# Mutating a nanobody against a DUF7343 domain-containing protein

A tyrosine on one of the target's helices offers a binder an aromatic ring to lean on, along with a hydroxyl and a backbone for hydrogen bonding. The target is a DUF7343 domain-containing protein from Thermoprotei, and the binder is a 116-residue nanobody. All structures and binding effects here come from computation, not experiment.

Target sequence: MQRLFLNFVAKGKGEIILEEAPLLDDKDKQILEVIRKFGGEVAQTIVVKYTGLPKSTISRKIRKLEKMGYIKVIRKGRINILKIVKEEE

Starting nanobody: QVQLQESGGGLVQAGGSLRLSCVASGRISSDSLTVWFRQAPGKERKFVAAIDGEYTQYAESVKGRFTISRDNAKNTVHLQMNSLKPEDTAVYYCHSVDDDTGRRYWGKGTQVTVSS

Here is the predicted structure of the unmutated complex.
């Protein structure tokens, strides 16, 4: 109950729409920090090696982060470039 | 235990060139990620260039001037720095992540100073 109230209060909304505001987990935050470490823009393949996380995990997290608006995926040839577009608050 | 050692830093006039080397004391796979970072006095460490297998990536501020390369026979990654500018002045660090073991290594850094 307190977790729902915290989400409810954190954005100043008076209604419970908590299931539509997914939280960032530790791996999401790790990926964002790595992109930031590389100047806010970095190849996805580098993120995979730098984090040591499985490719499938990185792929899922990247889709989530883009859908949430934290990053933009830019395709340059066969390489996906990840760019920070929203700072975590 | 693998260690990284940077070399090739020094004092150079603007417009000059330097070649940095990052040598691993033990075997690191040819698919390892190696990254050069640099840190100017009073500033945060910033990305310069990376090599991941044959893929290379550069910070925008160094594109066209710096070239990263790997010599697997010598366990060495090079950073060729041309057309140096005073804003390139920093301590340059190499960092490597061994793809086979996942182990991470840092060098101690090498100073690059570019005078006007």
């Amino acid at each position: 109950m307190q977790r729902l109230f915290l989400n409810f209060v954190a954005k100043g909304k008076g209604e419970i729409i908590l299931e539509e505001a997914p939280l960032l987990d530790d791996k999401d935050k790790q990926i964002l920090e790595v992109i930031r470490k590389f100047g806010g823009e970095v190849a996805q393949t580098i993120v995979v090696k730098y984090t040591g996380l499985p490719k499938s995990t990185i792929s899922r997290k990247i889709r989530k982060l883009e859908k949430m608006g934290y990053i933009k995926v830019i395709r340059k040839g066969r390489i996906n470039i990840l760019k920070i577009v929203k700072e975590e608050e | 235990q693998v260690q990284l050692q940077e070399s090739g830093g020094g004092l150079v006039q603007a417009g000059g060139s330097l070649r940095l080397s990052c040598v691993a004391s033990g075997r690191i796979s040819s698919d390892s990620l190696t990254v050069w970072f640099r840190q100017a006095p009073g500033k945060e460490r910033k990305f310069v260039a990376a090599i991941d297998g044959e893929y290379t990536q550069y910070a925008e501020s160094v594109k066209g001037r710096f070239t990263i390369s790997r010599d697997n026979a010598k366990n060495t990654v090079h950073l060729q720095m041309n057309s140096l500018k005073p804003e390139d002045t920093a301590v340059y660090y190499c960092h490597s992540v061994d793809d086979d073991t996942g182990r991470r290594y840092w060098g101690k850094g090498t100073q690059v100073t570019v005078s006007s």

Numbering is sequential along each chain, with no antibody scheme applied. The tyrosine is target Tyr50, which shares a helical surface with Lys37, Phe38, Ile46 and Lys49, beside strand residues Glu41, Val42, Ala43, Ile79 and Ile81. The nanobody meets this site with all three CDR loops and with its framework residues Phe37 and Phe47. Every mutation is made in the binder, on the best design so far.

Variant 1. In the model, mutating aspartate 31 to asparagine renders the binder stickier toward the target. This CDR1 position makes a backbone hydrogen bond to target Lys49 both before and after. The mutation removes a negative charge with little change in shape, but the contacts do not explain the gain. Asn31 is carried forward.

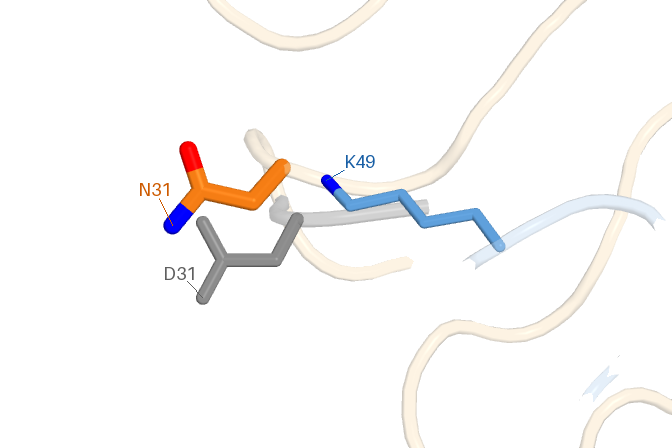
Aspartate 31 to asparagine beside target Lys49, with the old side chain gray, the new one orange and the target's residues blue. In every panel, a dashed line is a polar contact in that particular model; the description keeps to bonds found in a majority of the models.

Variant 2. With histidine 95 to arginine and arginine 104 to tyrosine in place, the binder is predicted to fall far short of the best design so far. In CDR3, His95 grazes target Tyr50 and Arg104 hydrogen bonds to that tyrosine's backbone. The double mutant finds no reliable docking position, so its new contacts cannot be read. Both mutations are dropped.

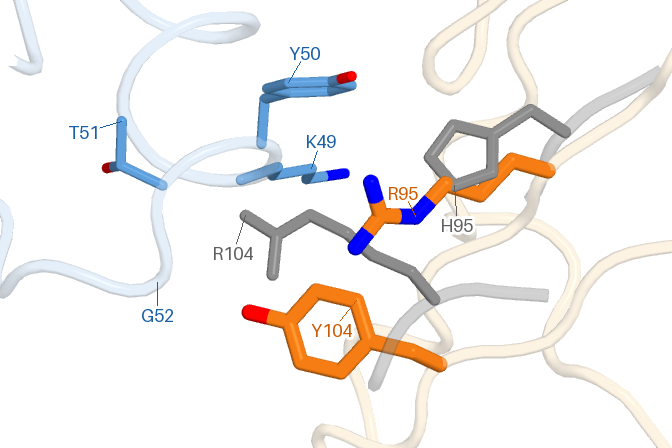
Histidine 95 to arginine and arginine 104 to tyrosine near target Lys49, Tyr50, Thr51 and Gly52.

Variant 3. Incorporating leucine 33 to proline and tyrosine 55 to tryptophan is expected to reduce affinity. In CDR1, Pro33 keeps the leucine's contacts with target Lys49 and Tyr50 but no longer reaches Ile46. In CDR2, Trp55 covers target Ala43, Ile46, Ile79 and Ile81 as the tyrosine does, and adds Val42, while binder Phe37 leaves target Lys37. Either mutation could be responsible, and neither is kept.

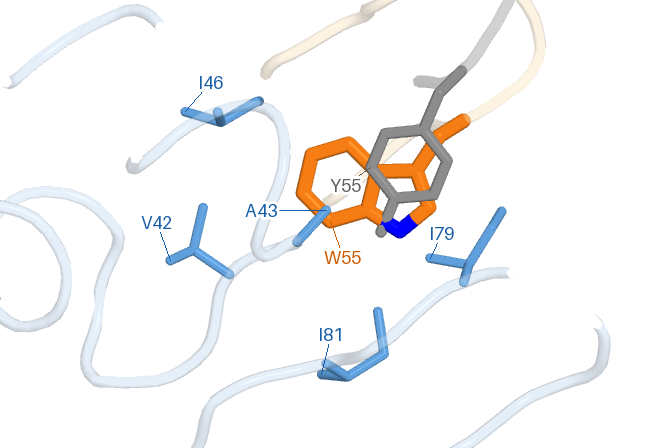
Tyrosine 55 to tryptophan against target Val42, Ala43, Ile46, Ile79 and Ile81.

Variant 4. The computed effect of arginine 104 to tyrosine alone is negative. Tyr104 preserves the hydrogen bond to the backbone of target Tyr50, but it gives up a positive charge, and binder Asp52 loses its contacts with target Thr45 and Ile46. Arg104 stays. The milder decline than in variant 2 suggests that Arg95 adds harm of its own there.

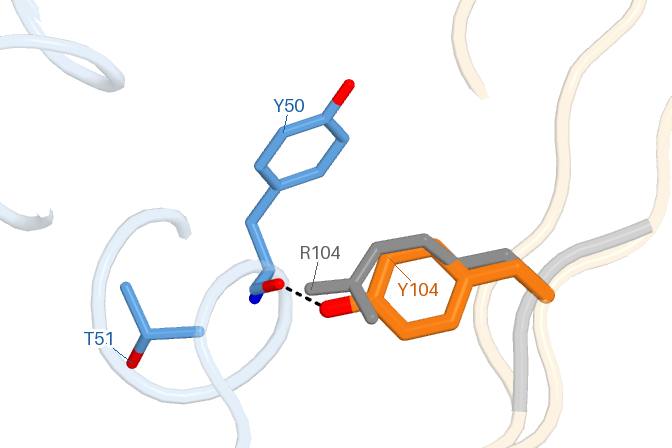
Arginine 104 to tyrosine beside target Tyr50 and Thr51.

Variant 5. Modelling leucine 33 to glutamine with aspartate 52 to tyrosine suggests much poorer binding. Leu33 rests on target Ile46, Lys49 and Tyr50, while Asp52 in CDR2 forms a salt bridge with Lys49 and a hydrogen bond with Thr45. The variant has no dependable bound arrangement, plausibly because it gives up a hydrophobic side chain and a charge pair at once. It is discarded.

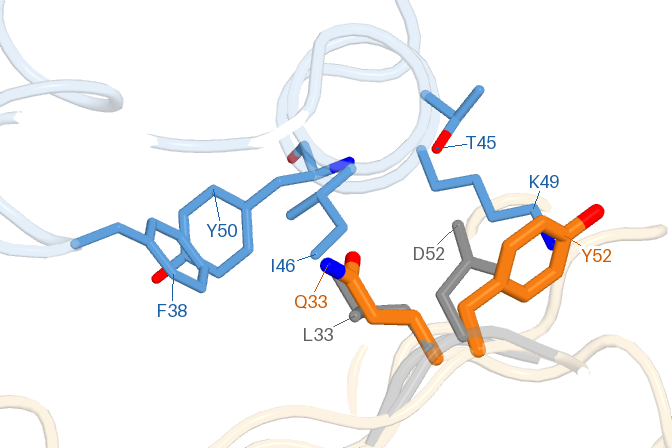
Leucine 33 to glutamine and aspartate 52 to tyrosine, laid onto the earlier design's pose near target Phe38, Thr45, Ile46, Lys49 and Tyr50.

Variant 6. The variant with alanine 50 to leucine and arginine 104 to lysine is predicted to bind much more strongly than the best design so far. Binder Ala50 in CDR2 hardly reaches target Phe38 and Ile46, whereas leucine nestles against both, probably filling a hydrophobic gap. Lys104 keeps the backbone hydrogen bond and also lies against target Tyr50, which gains a hydrogen bond from binder His95 and contact with Val97. Binder Leu33 withdraws from Lys49 and Tyr50. The credit cannot be divided, and both mutations are carried forward.

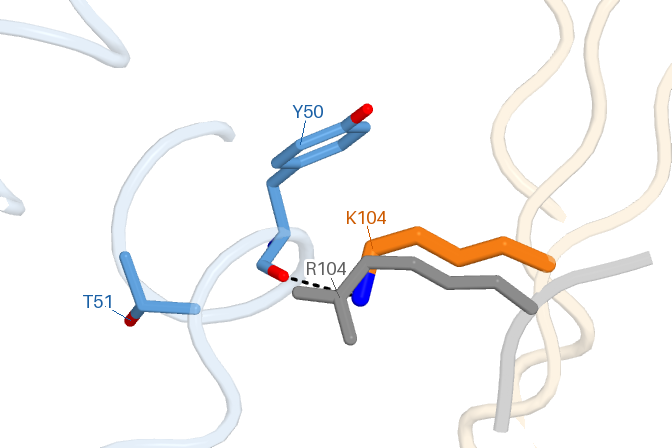
Arginine 104 to lysine beside target Tyr50 and Thr51.

Variant 7. In the model, leucine 33 to valine and leucine 50 to phenylalanine leave the binder far less sticky. Both binder leucines touch target Ile46, and Leu50 also meets Phe38. With one shortened and the other enlarged, no trustworthy complex emerges, which hints that shape matters here as well as hydrophobicity. Both leucines stay.

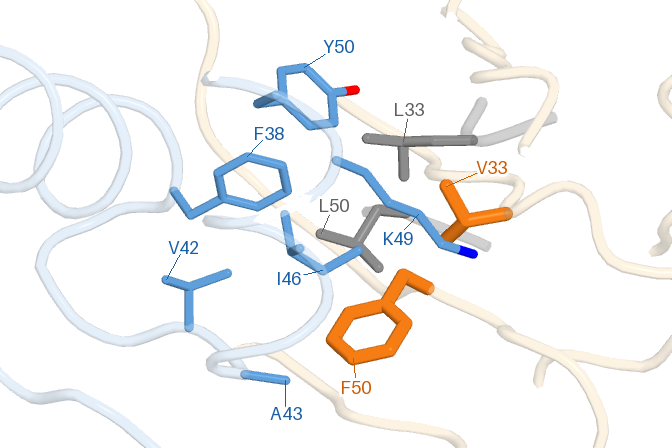
Leucine 33 to valine and leucine 50 to phenylalanine near target Phe38, Val42, Ile46, Lys49 and Tyr50.

Variant 8. With lysine 104 to leucine in place, the binder is predicted to badly underperform the best design so far. Lysine both lies along target Tyr50 and hydrogen bonds to its backbone, while leucine makes no lasting contact with the target. The position seems to need reach and a hydrogen-bond donor at the tip, so Lys104 is retained.

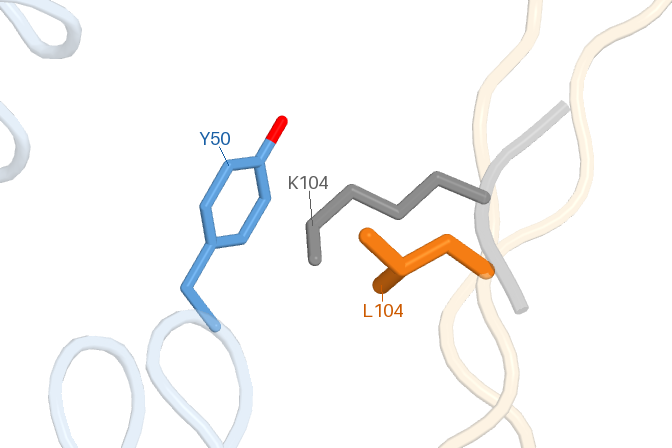
Lysine 104 to leucine near target Tyr50.

Variant 9. Incorporating glutamine 57 to serine and lysine 104 to aspartate is expected to cut affinity sharply. Gln57 in CDR2 hydrogen bonds to the backbone of target Glu41 and touches Val42, but the shorter serine only brushes Glu41. Asp104, short and negatively charged, loses hold of target Tyr50. Both ends of the interface give up contacts, and the pair is dropped.

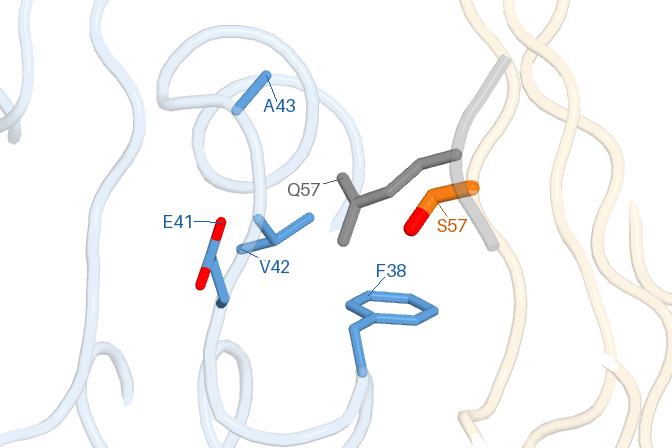
Glutamine 57 to serine near target Phe38, Glu41, Val42 and Ala43.

Variant 10. The computed effect of leucine 33 to histidine is strongly negative. The side chain leaves target Ile46 for Lys49. Binder Asn31 and Asp52 each lose a contact with that lysine, and binder Phe37 leaves target Lys37, despite small gains elsewhere. A polar ring probably suits Ile46 poorly and unsettles its neighbours. Leu33 stays.

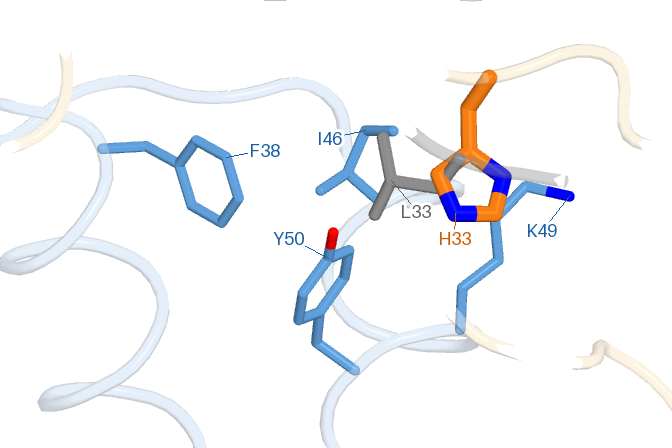
Leucine 33 to histidine among target Phe38, Ile46, Lys49 and Tyr50.

Variant 11. Modelling tyrosine 55 to arginine with histidine 95 to glutamate suggests poorer binding. Tyr55 lies on target Ala43, Ile46 and Ile79, whereas arginine only skims this nonpolar patch, a likely mismatch for a charged group. Glu95 keeps the histidine's hydrogen bond and packing with target Tyr50, though its new charge may carry a cost. Neither mutation is kept.

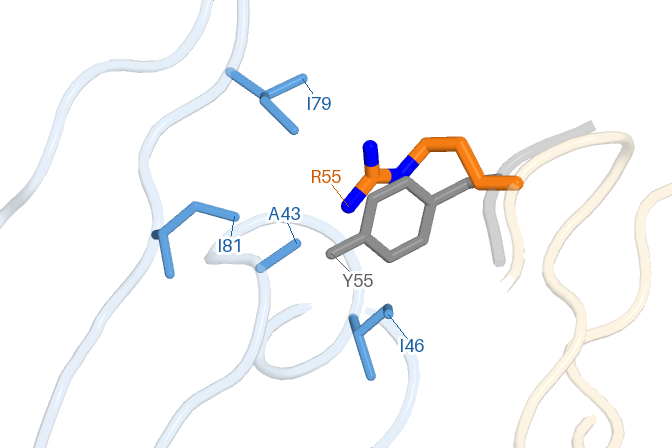
Tyrosine 55 to arginine near target Ala43, Ile46, Ile79 and Ile81.

Variant 12. The variant with asparagine 31 to arginine and tyrosine 55 to leucine is predicted to bind more strongly than the best design so far. Arg31 keeps the backbone hydrogen bond to target Lys49. Leu55 holds on to target Ile46 but releases Ala43 and Ile79, and binder Gln57 loses its hydrogen bond to Glu41. These shrinking contacts do not account for the improvement. Both mutations are carried forward.

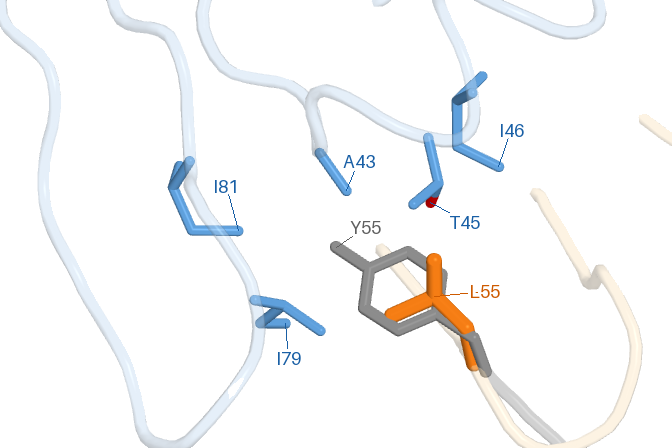
Tyrosine 55 to leucine near target Ala43, Thr45, Ile46, Ile79 and Ile81.

Variant 13. In the model, valine 35 to leucine and valine 97 to isoleucine make the binder less sticky. Leu35 in CDR1 still touches target Phe38, and Ile97 in CDR3 still touches target Tyr50. However, binder Leu50 loses Phe38, as though the added bulk crowds it away. Both valines are retained.

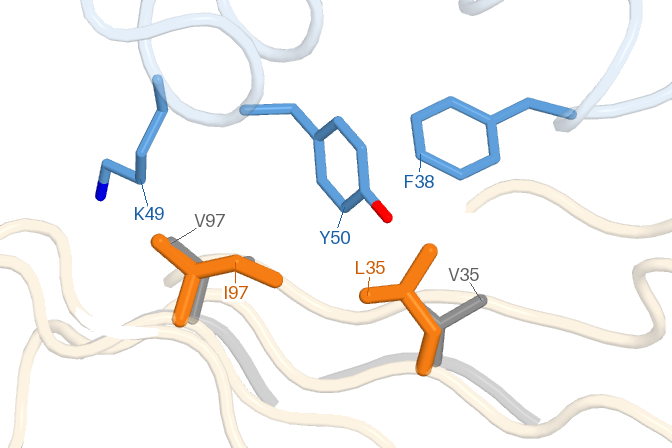
Valine 35 to leucine and valine 97 to isoleucine near target Phe38, Lys49 and Tyr50.

Variant 14. With valine 97 to tryptophan in place, the binder is predicted to trail the best design so far by a wide margin. Valine sits against target Tyr50, but tryptophan meets Lys49 instead. Its large ring system is probably too bulky for the space beside the tyrosine. Val97 stays.

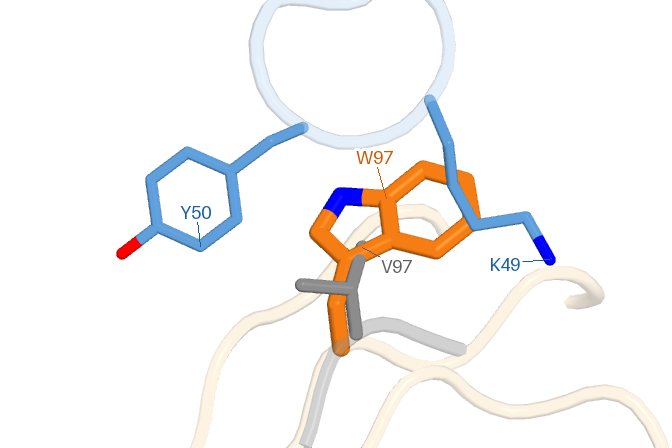
Valine 97 to tryptophan near target Lys49 and Tyr50.

Variant 15. Incorporating arginine 31 to lysine is expected to leave affinity about the same. Both residues are long and positively charged, and both make the backbone hydrogen bond to target Lys49. With nothing gained, Arg31 remains.

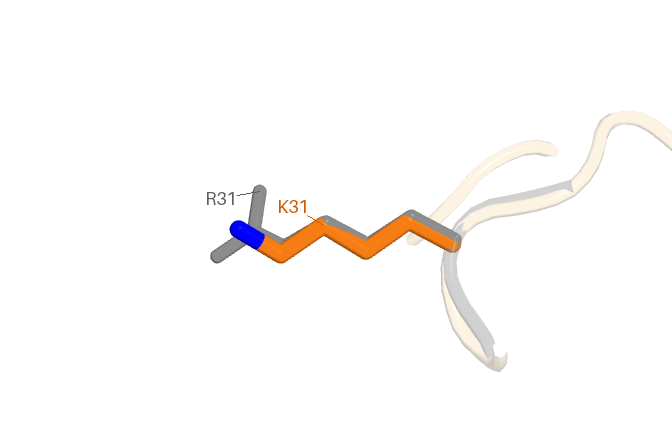
Arginine 31 to lysine, with no target residue close enough to be drawn.

Variant 16. The computed effect of leucine 50 to tyrosine with histidine 95 to asparagine is negative. The binder's new tyrosine keeps target Phe38 and Ile46 and extends to Val42, while binder Gln57 loses both Val42 and its hydrogen bond to the Ala43 backbone. The ring may be displacing the glutamine. Asn95 preserves the histidine's contacts with target Tyr50, but its share in the result is unknown. The pair is dropped.

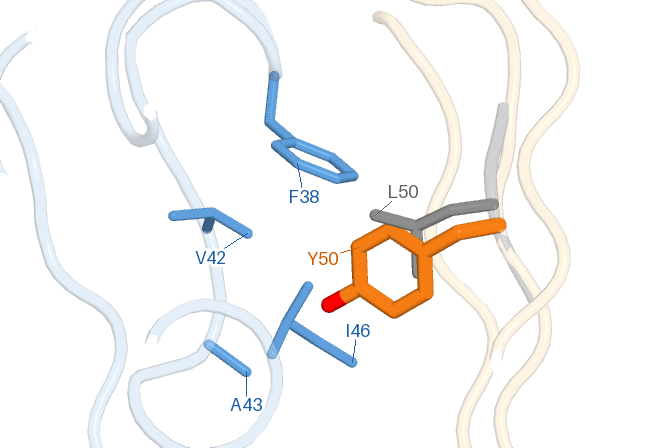
Binder leucine 50 to tyrosine against target Phe38, Val42, Ala43 and Ile46.

Variant 17. Modelling histidine 95 to methionine with lysine 104 to glycine suggests far poorer binding. Met95 touches target Tyr50 without the histidine's hydrogen bond, Gly104 has no side chain to reach it, and binder Val97 also lets go. This loosened grip on the tyrosine is the likely cause, and both mutations are discarded.

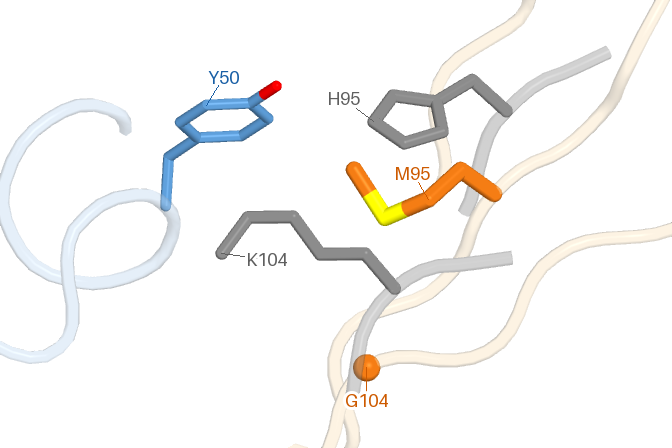
Histidine 95 to methionine and lysine 104 to glycine near target Tyr50.

Variant 18. The arginine 31 to proline variant is predicted to bind about as strongly as the best design so far. Pro31 loses the backbone hydrogen bond to target Lys49, while binder Leu33 gains contact with that lysine. Neither the bond nor a positive charge at this position appears essential. Arg31 is kept.

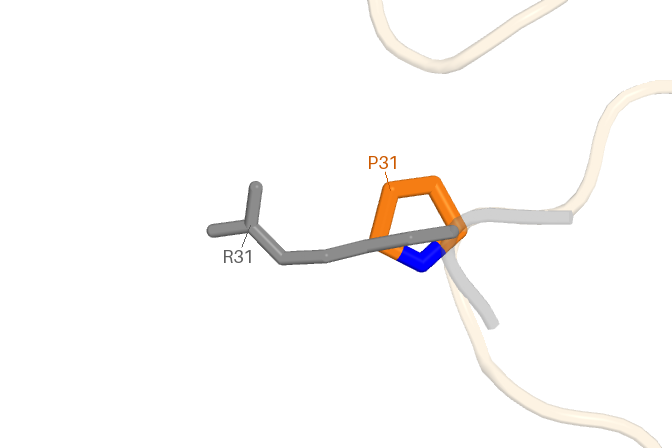
Arginine 31 to proline, with no target residue near enough to appear.

Variant 19. In the model, glutamine 57 to tryptophan and histidine 95 to tyrosine render the binder far less sticky. Trp57 trades the backbone hydrogen bond at target Ala43 for one at Glu41 and spreads over Glu41, Val42 and Ile81. Tyr95 touches target Tyr50 without hydrogen bonding, and binder Val97 and Lys104 both lose that residue. The new contacts apparently cannot make up for these losses, and the pair is dropped.

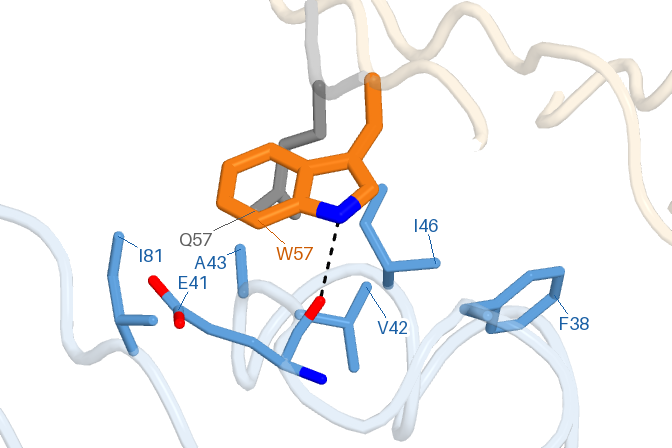
Glutamine 57 to tryptophan near target Phe38, Glu41, Val42, Ala43, Ile46 and Ile81.

The best design overall is variant 12, which differs from the start by Arg31, Leu50, Leu55 and Lys104. It has a confidently modelled interface and is predicted to bind far better than the starting nanobody.

Final nanobody: QVQLQESGGGLVQAGGSLRLSCVASGRISSRSLTVWFRQAPGKERKFVALIDGELTQYAESVKGRFTISRDNAKNTVHLQMNSLKPEDTAVYYCHSVDDDTGRKYWGKGTQVTVSS

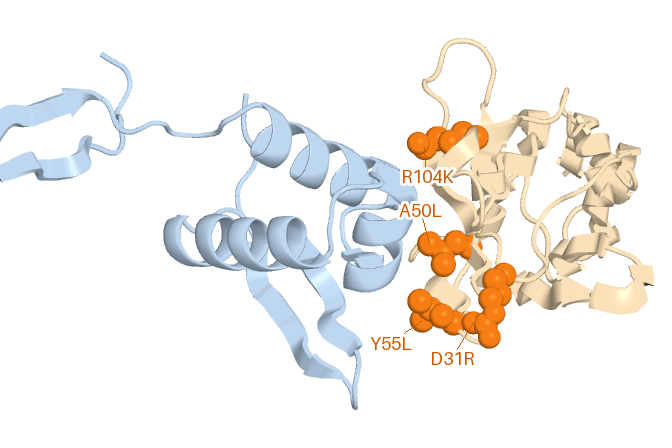
The final complex, with the target pale blue, the binder pale orange and the side chains that differ from the start as orange spheres.

The predictions favor a close hold on target Tyr50, with binder His95 hydrogen bonding to it, a compact Val97 against it and Lys104 reaching its backbone. Around target Phe38 and Ile46, they favor moderate aliphatic side chains: leucine at binder positions 33, 50 and 55 and valine at 35, backed by framework Phe37 and Phe47. In the final model, binder Asp52 and Asp99 form salt bridges with target Lys49, and Gln57 hydrogen bonds to the strand backbone at Ala43. Binder position 31 is tolerant, although asparagine fares better there than aspartate.

The clearest things to avoid are histidine at binder position 33, tryptophan at 97, and leucine or tyrosine at 104. On the weaker evidence of paired mutations, the predictions also disfavor aromatic rings at binder position 50, replacing His95, and short side chains at 104. Above all, they favor side chains that fit without pushing their neighbours off the target.